The target is the bacterial ferric uptake regulation protein: MQETIIQKLSAHNIKPSLQRLAIYSYLLERKNHPTVDMIYSDLHPSMPTLSKTTVYNTLKLFIENGLVQTILIDDEELRFDAEILEHIHFKCTNCKTIHDIFVEQNPPENHFRPEFSLPQGFEANKTQYNIWGLCPNCK

The starting design was an 80-residue minibinder: GDPLDRFILSIFEELGSPEGVKVFLEYYAELIEEAKDPEERREYLEEFREIVRVAAEHGYIDEDSPEYRELRERAERAAR

In silico complex, binder last:
Amino acid sequence: MQETIIQKLSAHNIKPSLQRLAIYSYLLERKNHPTVDMIYSDLHPSMPTLSKTTVYNTLKLFIENGLVQTILIDDEELRFDAEILEHIHFKCTNCKTIHDIFVEQNPPENHFRPEFSLPQGFEANKTQYNIWGLCPNCK
Amino acid sequence: GDPLDRFILSIFEELGSPEGVKVFLEYYAELIEEAKDPEERREYLEEFREIVRVAAEHGYIDEDSPEYRELRERAERAAR
């Protein structure tokens, strides 16, 4: 049985609000790795009181509480992802589409395994795997 | 309908009861009290008012009840 979005926010110590629920629902439903501007532009027609500042602050709150992560794959702007399970982001350098690549048998780990150990005393909390290349449609 | 109204109603369905809607509104009073940014406080108050409007229109709350009046006063006080 899947958690509701209200339960998901509460599980991450985030009090629900209409704006917070709308932004999180957008991320879960669209899966389009959006920027702040994309989220704002898509939601503002149905939520006229929403500001870009609120979108940014909401995403920051989500990141601080582990509900959302940034994707470090676009040179110009931050992109956001509500999929917390580790996976690979593949960006096509021609069409610019960002693809999610998952490994079903081992969802907590990326398809690419680390080739090395961290030095003694270092503790890893997060990794991201990003690949740039040509997608099947653009090769 | 209004896309905002439909979104609010979908939240009410998740909350499951008039009691759940009251708790959700109590969260708004807390959000306003905790907000450090005056613009956020105004946005939360506007959302509170929209939720109340939809809830009253659909029978989830009685706007004239003492508990709603107290909650509304709390939210408005926090937003000043």
């Amino acid at each position: 049985m899947q958690e509701t979005i209200i339960q998901k926010l509460s599980a991450h110590n985030i009090k629900p609000s209409l704006q917070r629920l709308a932004i999180y629902s957008y991320l879960l439903e669209r899966k389009n790795h959006p920027t702040v501007d994309m989220i704002y532009s898509d939601l503002h027609p149905s939520m006229p009181t929403l500001s870009k500042t609120t979108v940014y602050n909401t995403l920051k709150l989500f990141i601080e509480n582990g509900l959302v992560q940034t994707i470090l794959i676009d040179d110009e702007e931050l992109r956001f992802d509500a999929e917390i399970l580790e996976h690979i982001h593949f960006k096509c350098t021609n069409c610019k589409t960002i693809h999610d690549i998952f490994v079903e048998q081992n969802p907590p780990e990326n398809h690419f395994r680390p080739e090395f150990s961290l030095p003694q005393g270092f503790e890893a909390n997060k990794t991201q795997y990003n690949i740039w290349g040509l997608c099947p449609n653009c090769k | 309908g209004d896309p905002l109204d439909r979104f609010i109603l979908s939240i009410f369905e998740e909350l499951g009861s008039p009691e759940g809607v009251k708790v959700f509104l109590e969260y708004y009073a807390e959000l306003i009290e905790e907000a450090k940014d005056p613009e956020e406080r105004r946005e939360y108050l506007e959302e509170f008012r929209e939720i109340v409007r939809v809830a009253a229109e659909h029978g989830y709350i009685d706007e004239d009840s003492p508990e709603y009046r107290e909650l509304r006063e709390r939210a408005e006080r926090a937003a000043r």

The site centered on the target's K15 to A22, where a loop runs into a helix that presents the hydrophobic L18 and L21. On one side lay the target's T4 to I6, and on the other a largely polar stretch from S46 to T58. The binder met this surface with three helices. All structures and binding effects described here were computed, and none was measured in a laboratory.

The first step, G1S, gave no predicted change in affinity against the target. Neither glycine nor serine at the binder's loose N-terminus made a lasting contact, and the starting design remained the baseline, the design to beat.

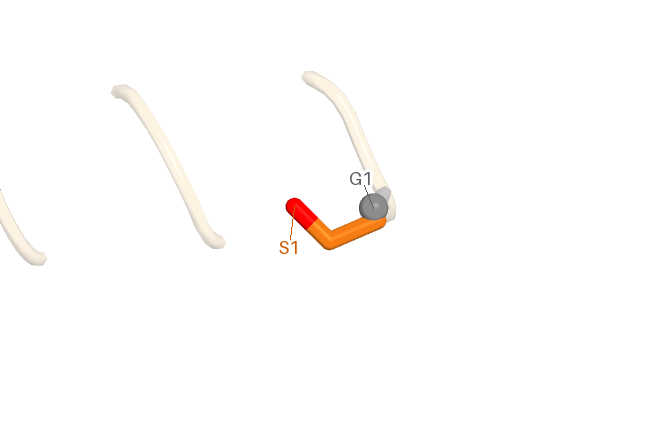
G1S, with no target residue near enough to draw; close-ups show old side chains in gray, new ones in orange and target residues in blue. These views use one predicted model apiece and draw its polar contacts as dashes; the discussion ignores those that don't recur across predictions.

One would expect the next variant, F7N/Y28E/E43Q, to bind more weakly than the baseline. In the first helix, F7 had rested against the target's L18, L21 and A22, whereas the small, polar asparagine only grazed target S46. E28 preserved the tyrosine's contacts, while Q43 lost the hydrogen bond to target Q19. The blame could not be divided among the mutations, and all were dropped.

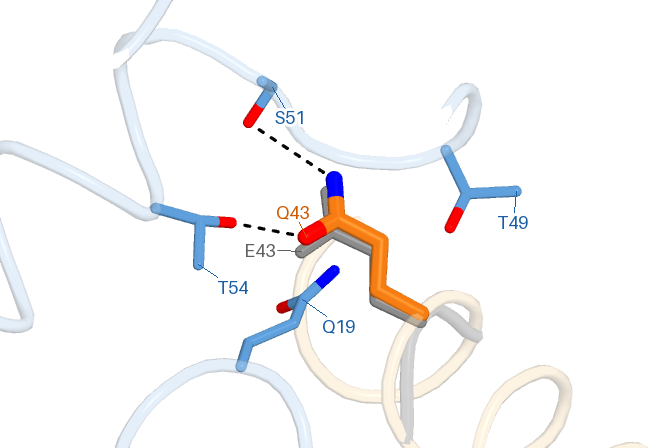
E43Q beside target Q19, T49, S51 and T54.

For P3Q, computed binding was essentially unaltered. Glutamine settled against target S46, which the proline at the start of the first helix had only brushed, but this extra contact did not earn it a place.

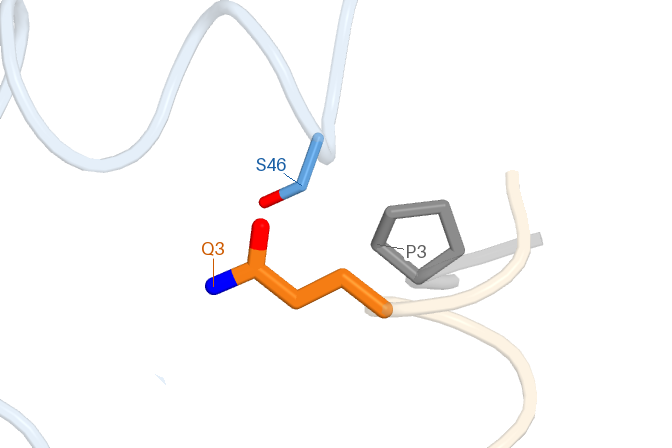
P3Q next to target S46.

Versus the baseline, Y28F was probably a much weaker binder. This second-helix tyrosine had hydrogen-bonded to the backbone of target L18. Phenylalanine still lay against target S17 but lacked the hydroxyl, and the binder's E43 and Y44 also lost hydrogen bonds. A purely nonpolar ring seems to be a poor neighbor for this piece of backbone, so the tyrosine stayed.

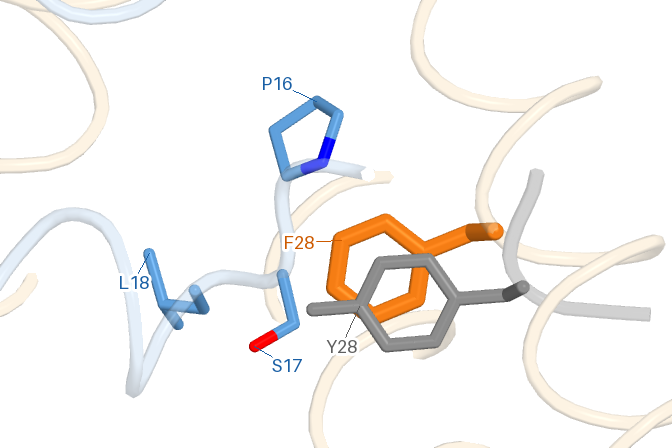
Y28F with target P16, S17 and L18.

Modelled against the target, F7E/F24M/E47D showed a large loss in affinity and was discarded. The binder shifted its pose. M24 touched target I6 instead of the P16, L18 and L21 that the ring had covered, and the shorter D47 lost its hydrogen bonds to target L18 and Q19. E7 reached target A22, S46 and M47, but overall much of the cover around L18 was gone.

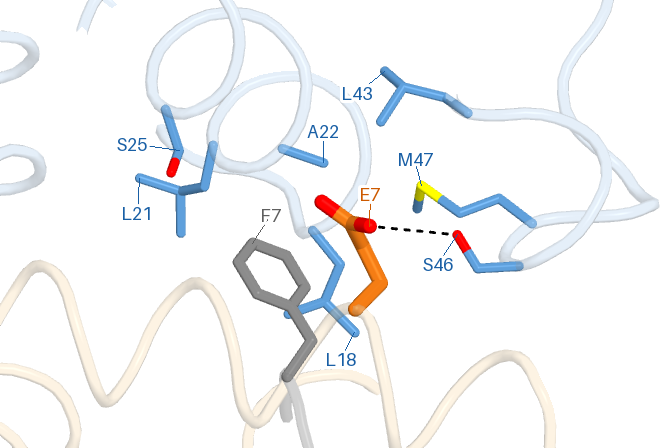
F7E among target L18, L21, A22, S46 and M47.

L4H/F7L/E43H was expected to bind more weakly than the baseline. H4 gained contact with target S46, and L7 traded target L18 and L21 for M47. In the third helix, H43 kept a hydrogen bond to target Q19 but lost those to S51 and T54, whose hydroxyls are natural partners for a carboxylate. Either that loss or the retreat from L18 could have mattered, and nothing was kept.

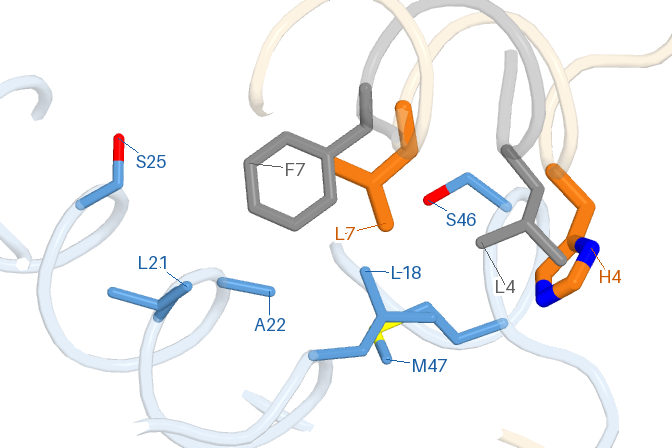
F7L and L4H near target L18, L21, A22, S46 and M47.

The calculation for I11T/E14D/E34T left binding about where it was. The smaller T11 and D14 drew back from target L21 and from T4 and I6, respectively, and T34 gave up a salt bridge to target K15. These contacts appeared dispensable in this design, perhaps in part because the binder's E30 still paired with the lysine. The baseline stood.

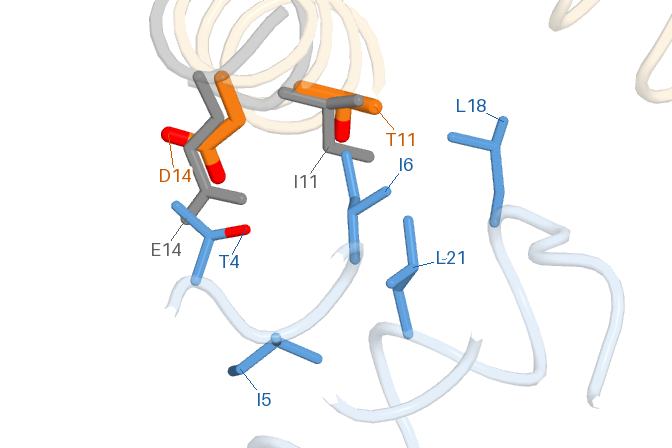
I11T and E14D facing target T4, I5, I6, L18 and L21.

F7R was predicted to be a stronger binder than the baseline. Arginine left target L18 and L21, stayed against A22, reached M47 and hydrogen-bonded to S46. Its long stem and polar tip plausibly suit this border between greasy and polar surface. Glutamate had made the same contacts in a losing combination, so either the charge or the accompanying mutations made the difference there. F7R became the new baseline.

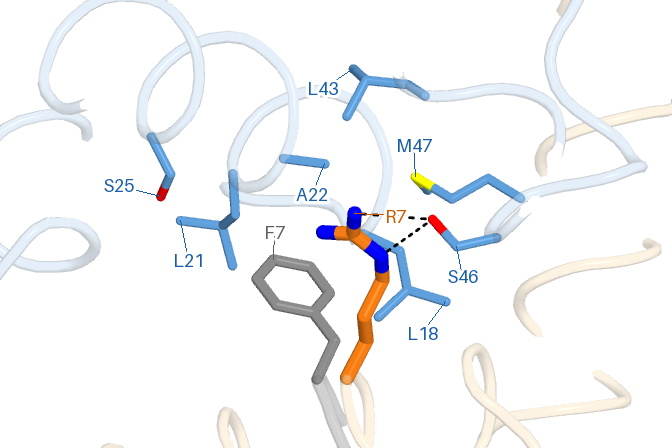
F7R among target L18, L21, A22, S46 and M47.

E14S/E39S/E46N came with a predicted loss in affinity and was set aside. In this baseline, E14 hydrogen-bonded to target T4 and the backbone of I5 and I6, which serine was too short to reach. N46 lost touch with target T49, while E39 had little contact to lose. Since D14 had been tolerated earlier with little contact, position 14 was not necessarily the culprit.

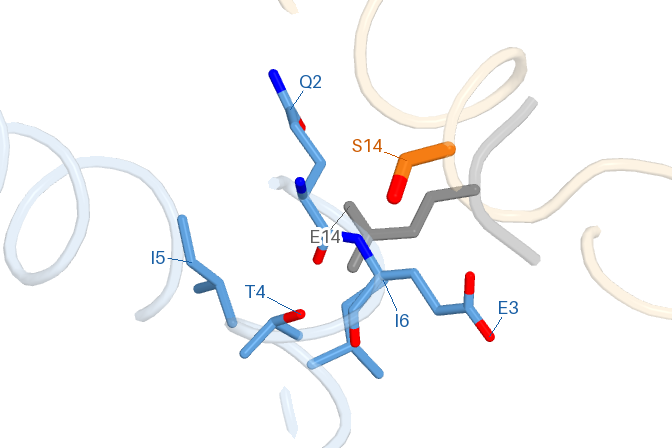
E14S beside the target's Q2 to I6.

One would expect S17T/Y28Q/E30D to bind about as tightly as the baseline, which it did not replace. The binder's loop residue 17 stayed clear of the target, and D30 kept the salt bridge to target K15. Q28 lay against target S17 without the hydrogen bond to the L18 backbone. That bond was therefore not indispensable, which suggests that phenylalanine's trouble had been its lack of any polar group.

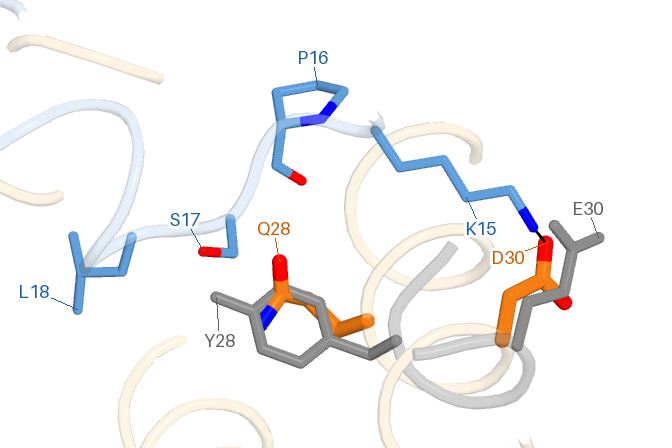
Y28Q and E30D along target K15, P16, S17 and L18.

Computed binding was weaker for E30W. Tryptophan still leaned on target K15 but could not pair with its charge, and the binder's E34 lost its salt bridge too. Leaving the lysine with no acidic partner is a plausible explanation, and E30 was retained.

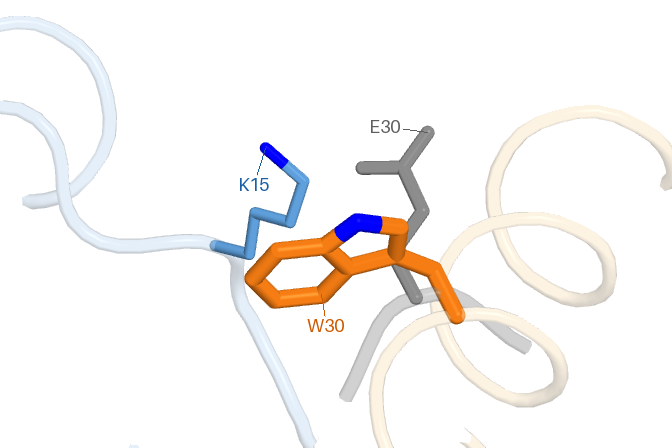
E30W against target K15.

Y27S was probably as good a binder as the baseline. The second-helix tyrosine had covered target K15 and P16, which serine hardly reached, and the binder's E43 and E47 lost hydrogen bonds to target Q19. The contacts do not explain why this cost so little. The baseline was unchanged.

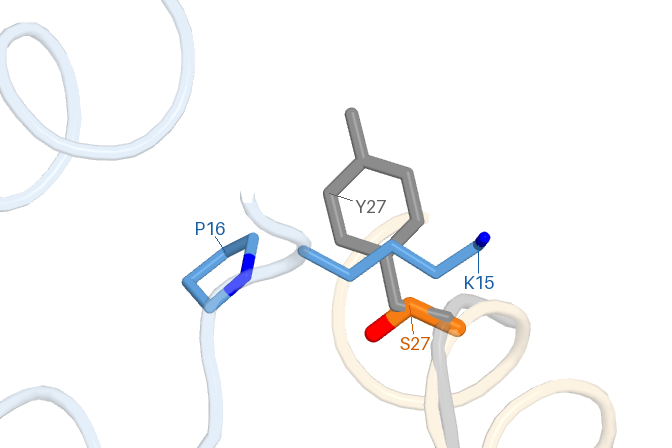
Y27S near target K15 and P16.

Against the target, L4P/Y44E/I51T showed a large predicted drop in affinity and was rejected. E44 swapped the tyrosine's hydrogen bond with target R20 for bonds to S17 and Q19, and T51 largely let go of target L18. Position 4 had scarcely been in contact, but proline can strain a helix. Lost hydrophobic cover and a disturbed fold were both possible causes.

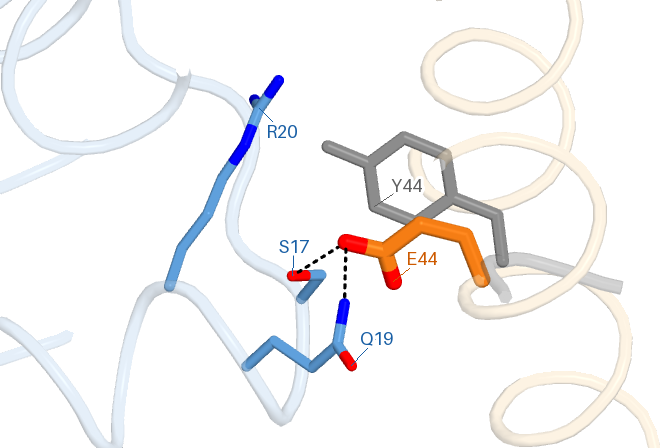
Y44E with target S17, Q19 and R20.

D37V/E46Y/E47D was expected to bind more weakly than the baseline and was not kept. The loop residue V37 lost a faint contact with target T53 and N57, while Y46 still touched target T49. D47 held on to target L18 and a hydrogen bond with Q19, but no longer nestled against the glutamine. These modest changes did not single out a cause.

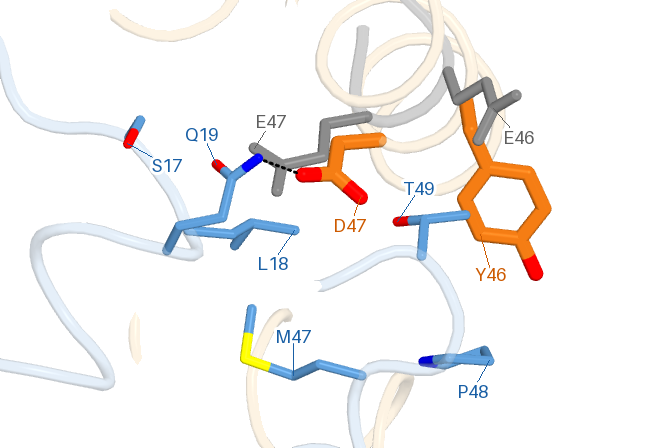
E47D and E46Y near target S17, L18, Q19, M47, P48 and T49.

For E46P, the computation gave weaker binding. The contact with target T49 vanished, as did the hydrogen bond from the binder's Y44 to target R20. Proline lacks the backbone NH that a helix relies on, so it may have distorted the third helix as well. The glutamate stayed.

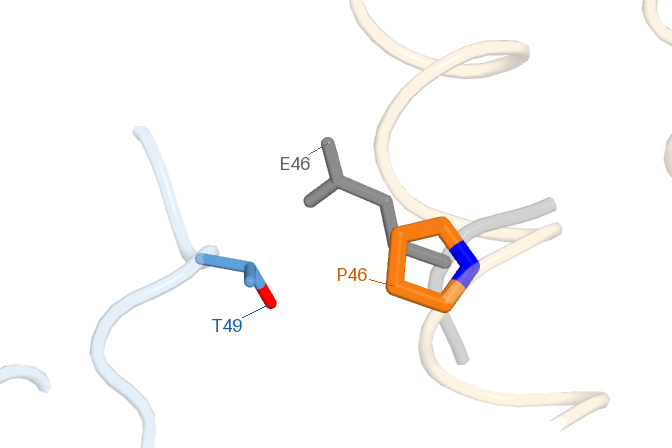
E46P beside target T49.

Versus the baseline, Y28E/L31V/E47Y was probably the stronger binder. Y47 lay against target L18 and Q19, as glutamate had, but also extended to M47 and T49, hydrogen-bonding to the T49 side chain and the backbone of M47, T49 and L50. E28 kept the bond to the target's L18 backbone, and V31 moved from target K15 to S17 and R20.

A ring that covers a leucine while its hydroxyl reaches a loop is an appealing explanation, although none of these mutations was tested alone. All three joined F7R in the baseline.

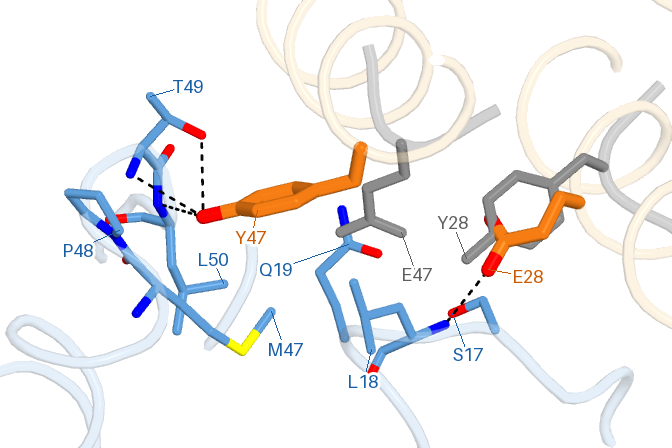
E47Y and Y28E with target S17 to Q19 and M47 to L50.

Modelled against the target, E34Q/E40H/I51E suffered a large loss in affinity and was discarded. Q34 gave up a salt bridge to target K15, and H40 kept contact with target T53 but lost the hydrogen bond to N57. E51 still touched target L18, placing a charge against a hydrophobic side chain. As position 34 had tolerated losing its salt bridge before, suspicion falls more on the other two mutations.

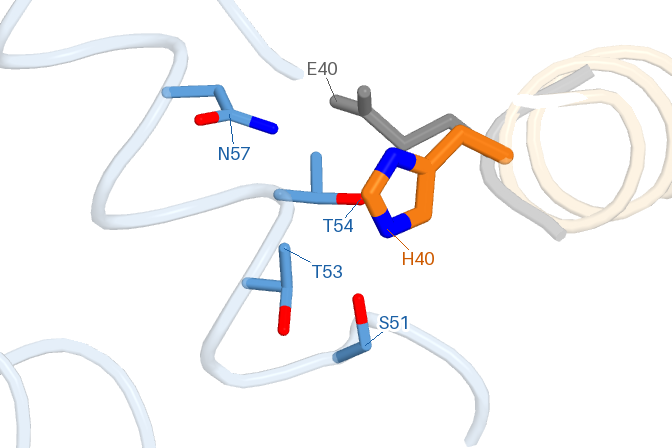
E40H near target S51, T53, T54 and N57.

Y27S, tried on this newer baseline, was expected to bind just as tightly and was not adopted. Serine gave up the ring's contact with target K15 but stayed against P16 and hydrogen-bonded to its backbone. The binder's E30 lost its salt bridge to K15 at no evident cost, perhaps because E34 still supplied one.

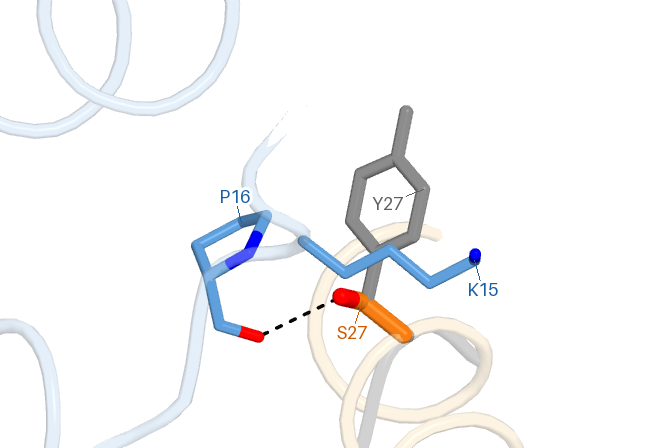
Y27S with target K15 and P16.

Computed binding for P3L/Y27S/E39Q was essentially unaltered. L3 added target P45 to the proline's contact with S46, S27 again bonded to the target's P16 backbone, and position 39 stayed away from the interface. The baseline was retained.

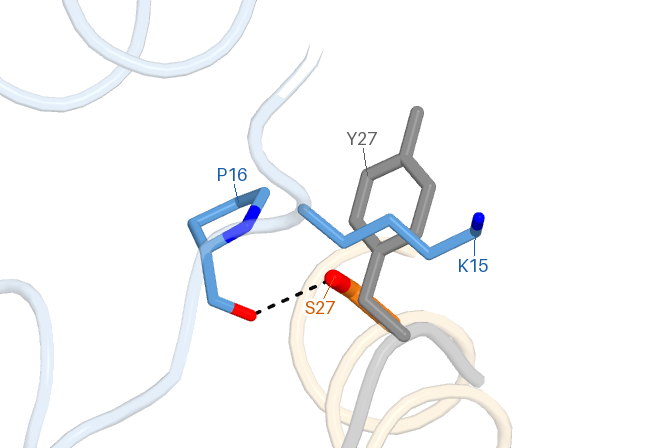
Y27S, from the P3L/Y27S/E39Q variant, beside target K15 and P16.

The best design overall was thus F7R/Y28E/L31V/E47Y, with a confidently modelled interface and tighter predicted binding than the start: GDPLDRRILSIFEELGSPEGVKVFLEYEAEVIEEAKDPEERREYLEYFREIVRVAAEHGYIDEDSPEYRELRERAERAAR

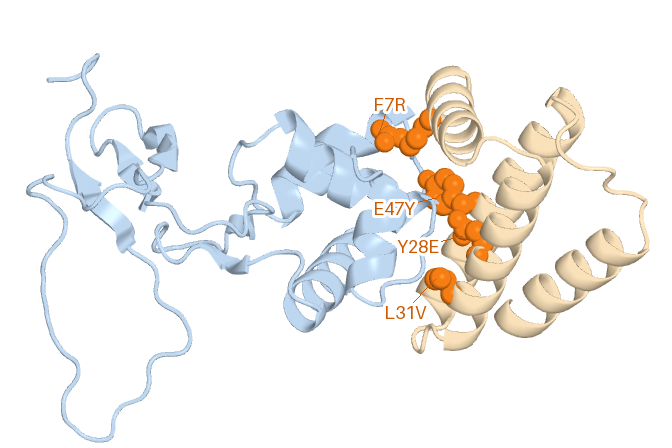
The final complex, with the target in pale blue, the binder in pale orange and the side chains that differ from the start as orange spheres.

For this target, the predictions favor a hydrophobic core over L18 and L21, ringed by polar contacts. The binder's I8, I11, F24 and I51 supplied that core, and every variant that put a polar residue at 51 or replaced F24 fared much worse, though always alongside other mutations. At its rim, they favor arginine at binder position 7, spanning target A22, M47 and S46, and a side chain with a polar group at 28, beside the target's L18 backbone. Tyrosine at 47, bridging target L18 and the M47 to L50 loop, was favored in company with E28 and V31.

Further out, the predictions favor at least one acid at binder position 30 or 34 for target K15. With less certainty, they support glutamates at 40 and 43 for target N57 and for S51 and T54, and tyrosine at 44 near target Q19. Binder positions 1, 3 and 27 were forgiving. The changes to avoid are phenylalanine at 28, tryptophan at 30, proline at 46 and, probably, a shorter side chain at 47 or a polar one at 51.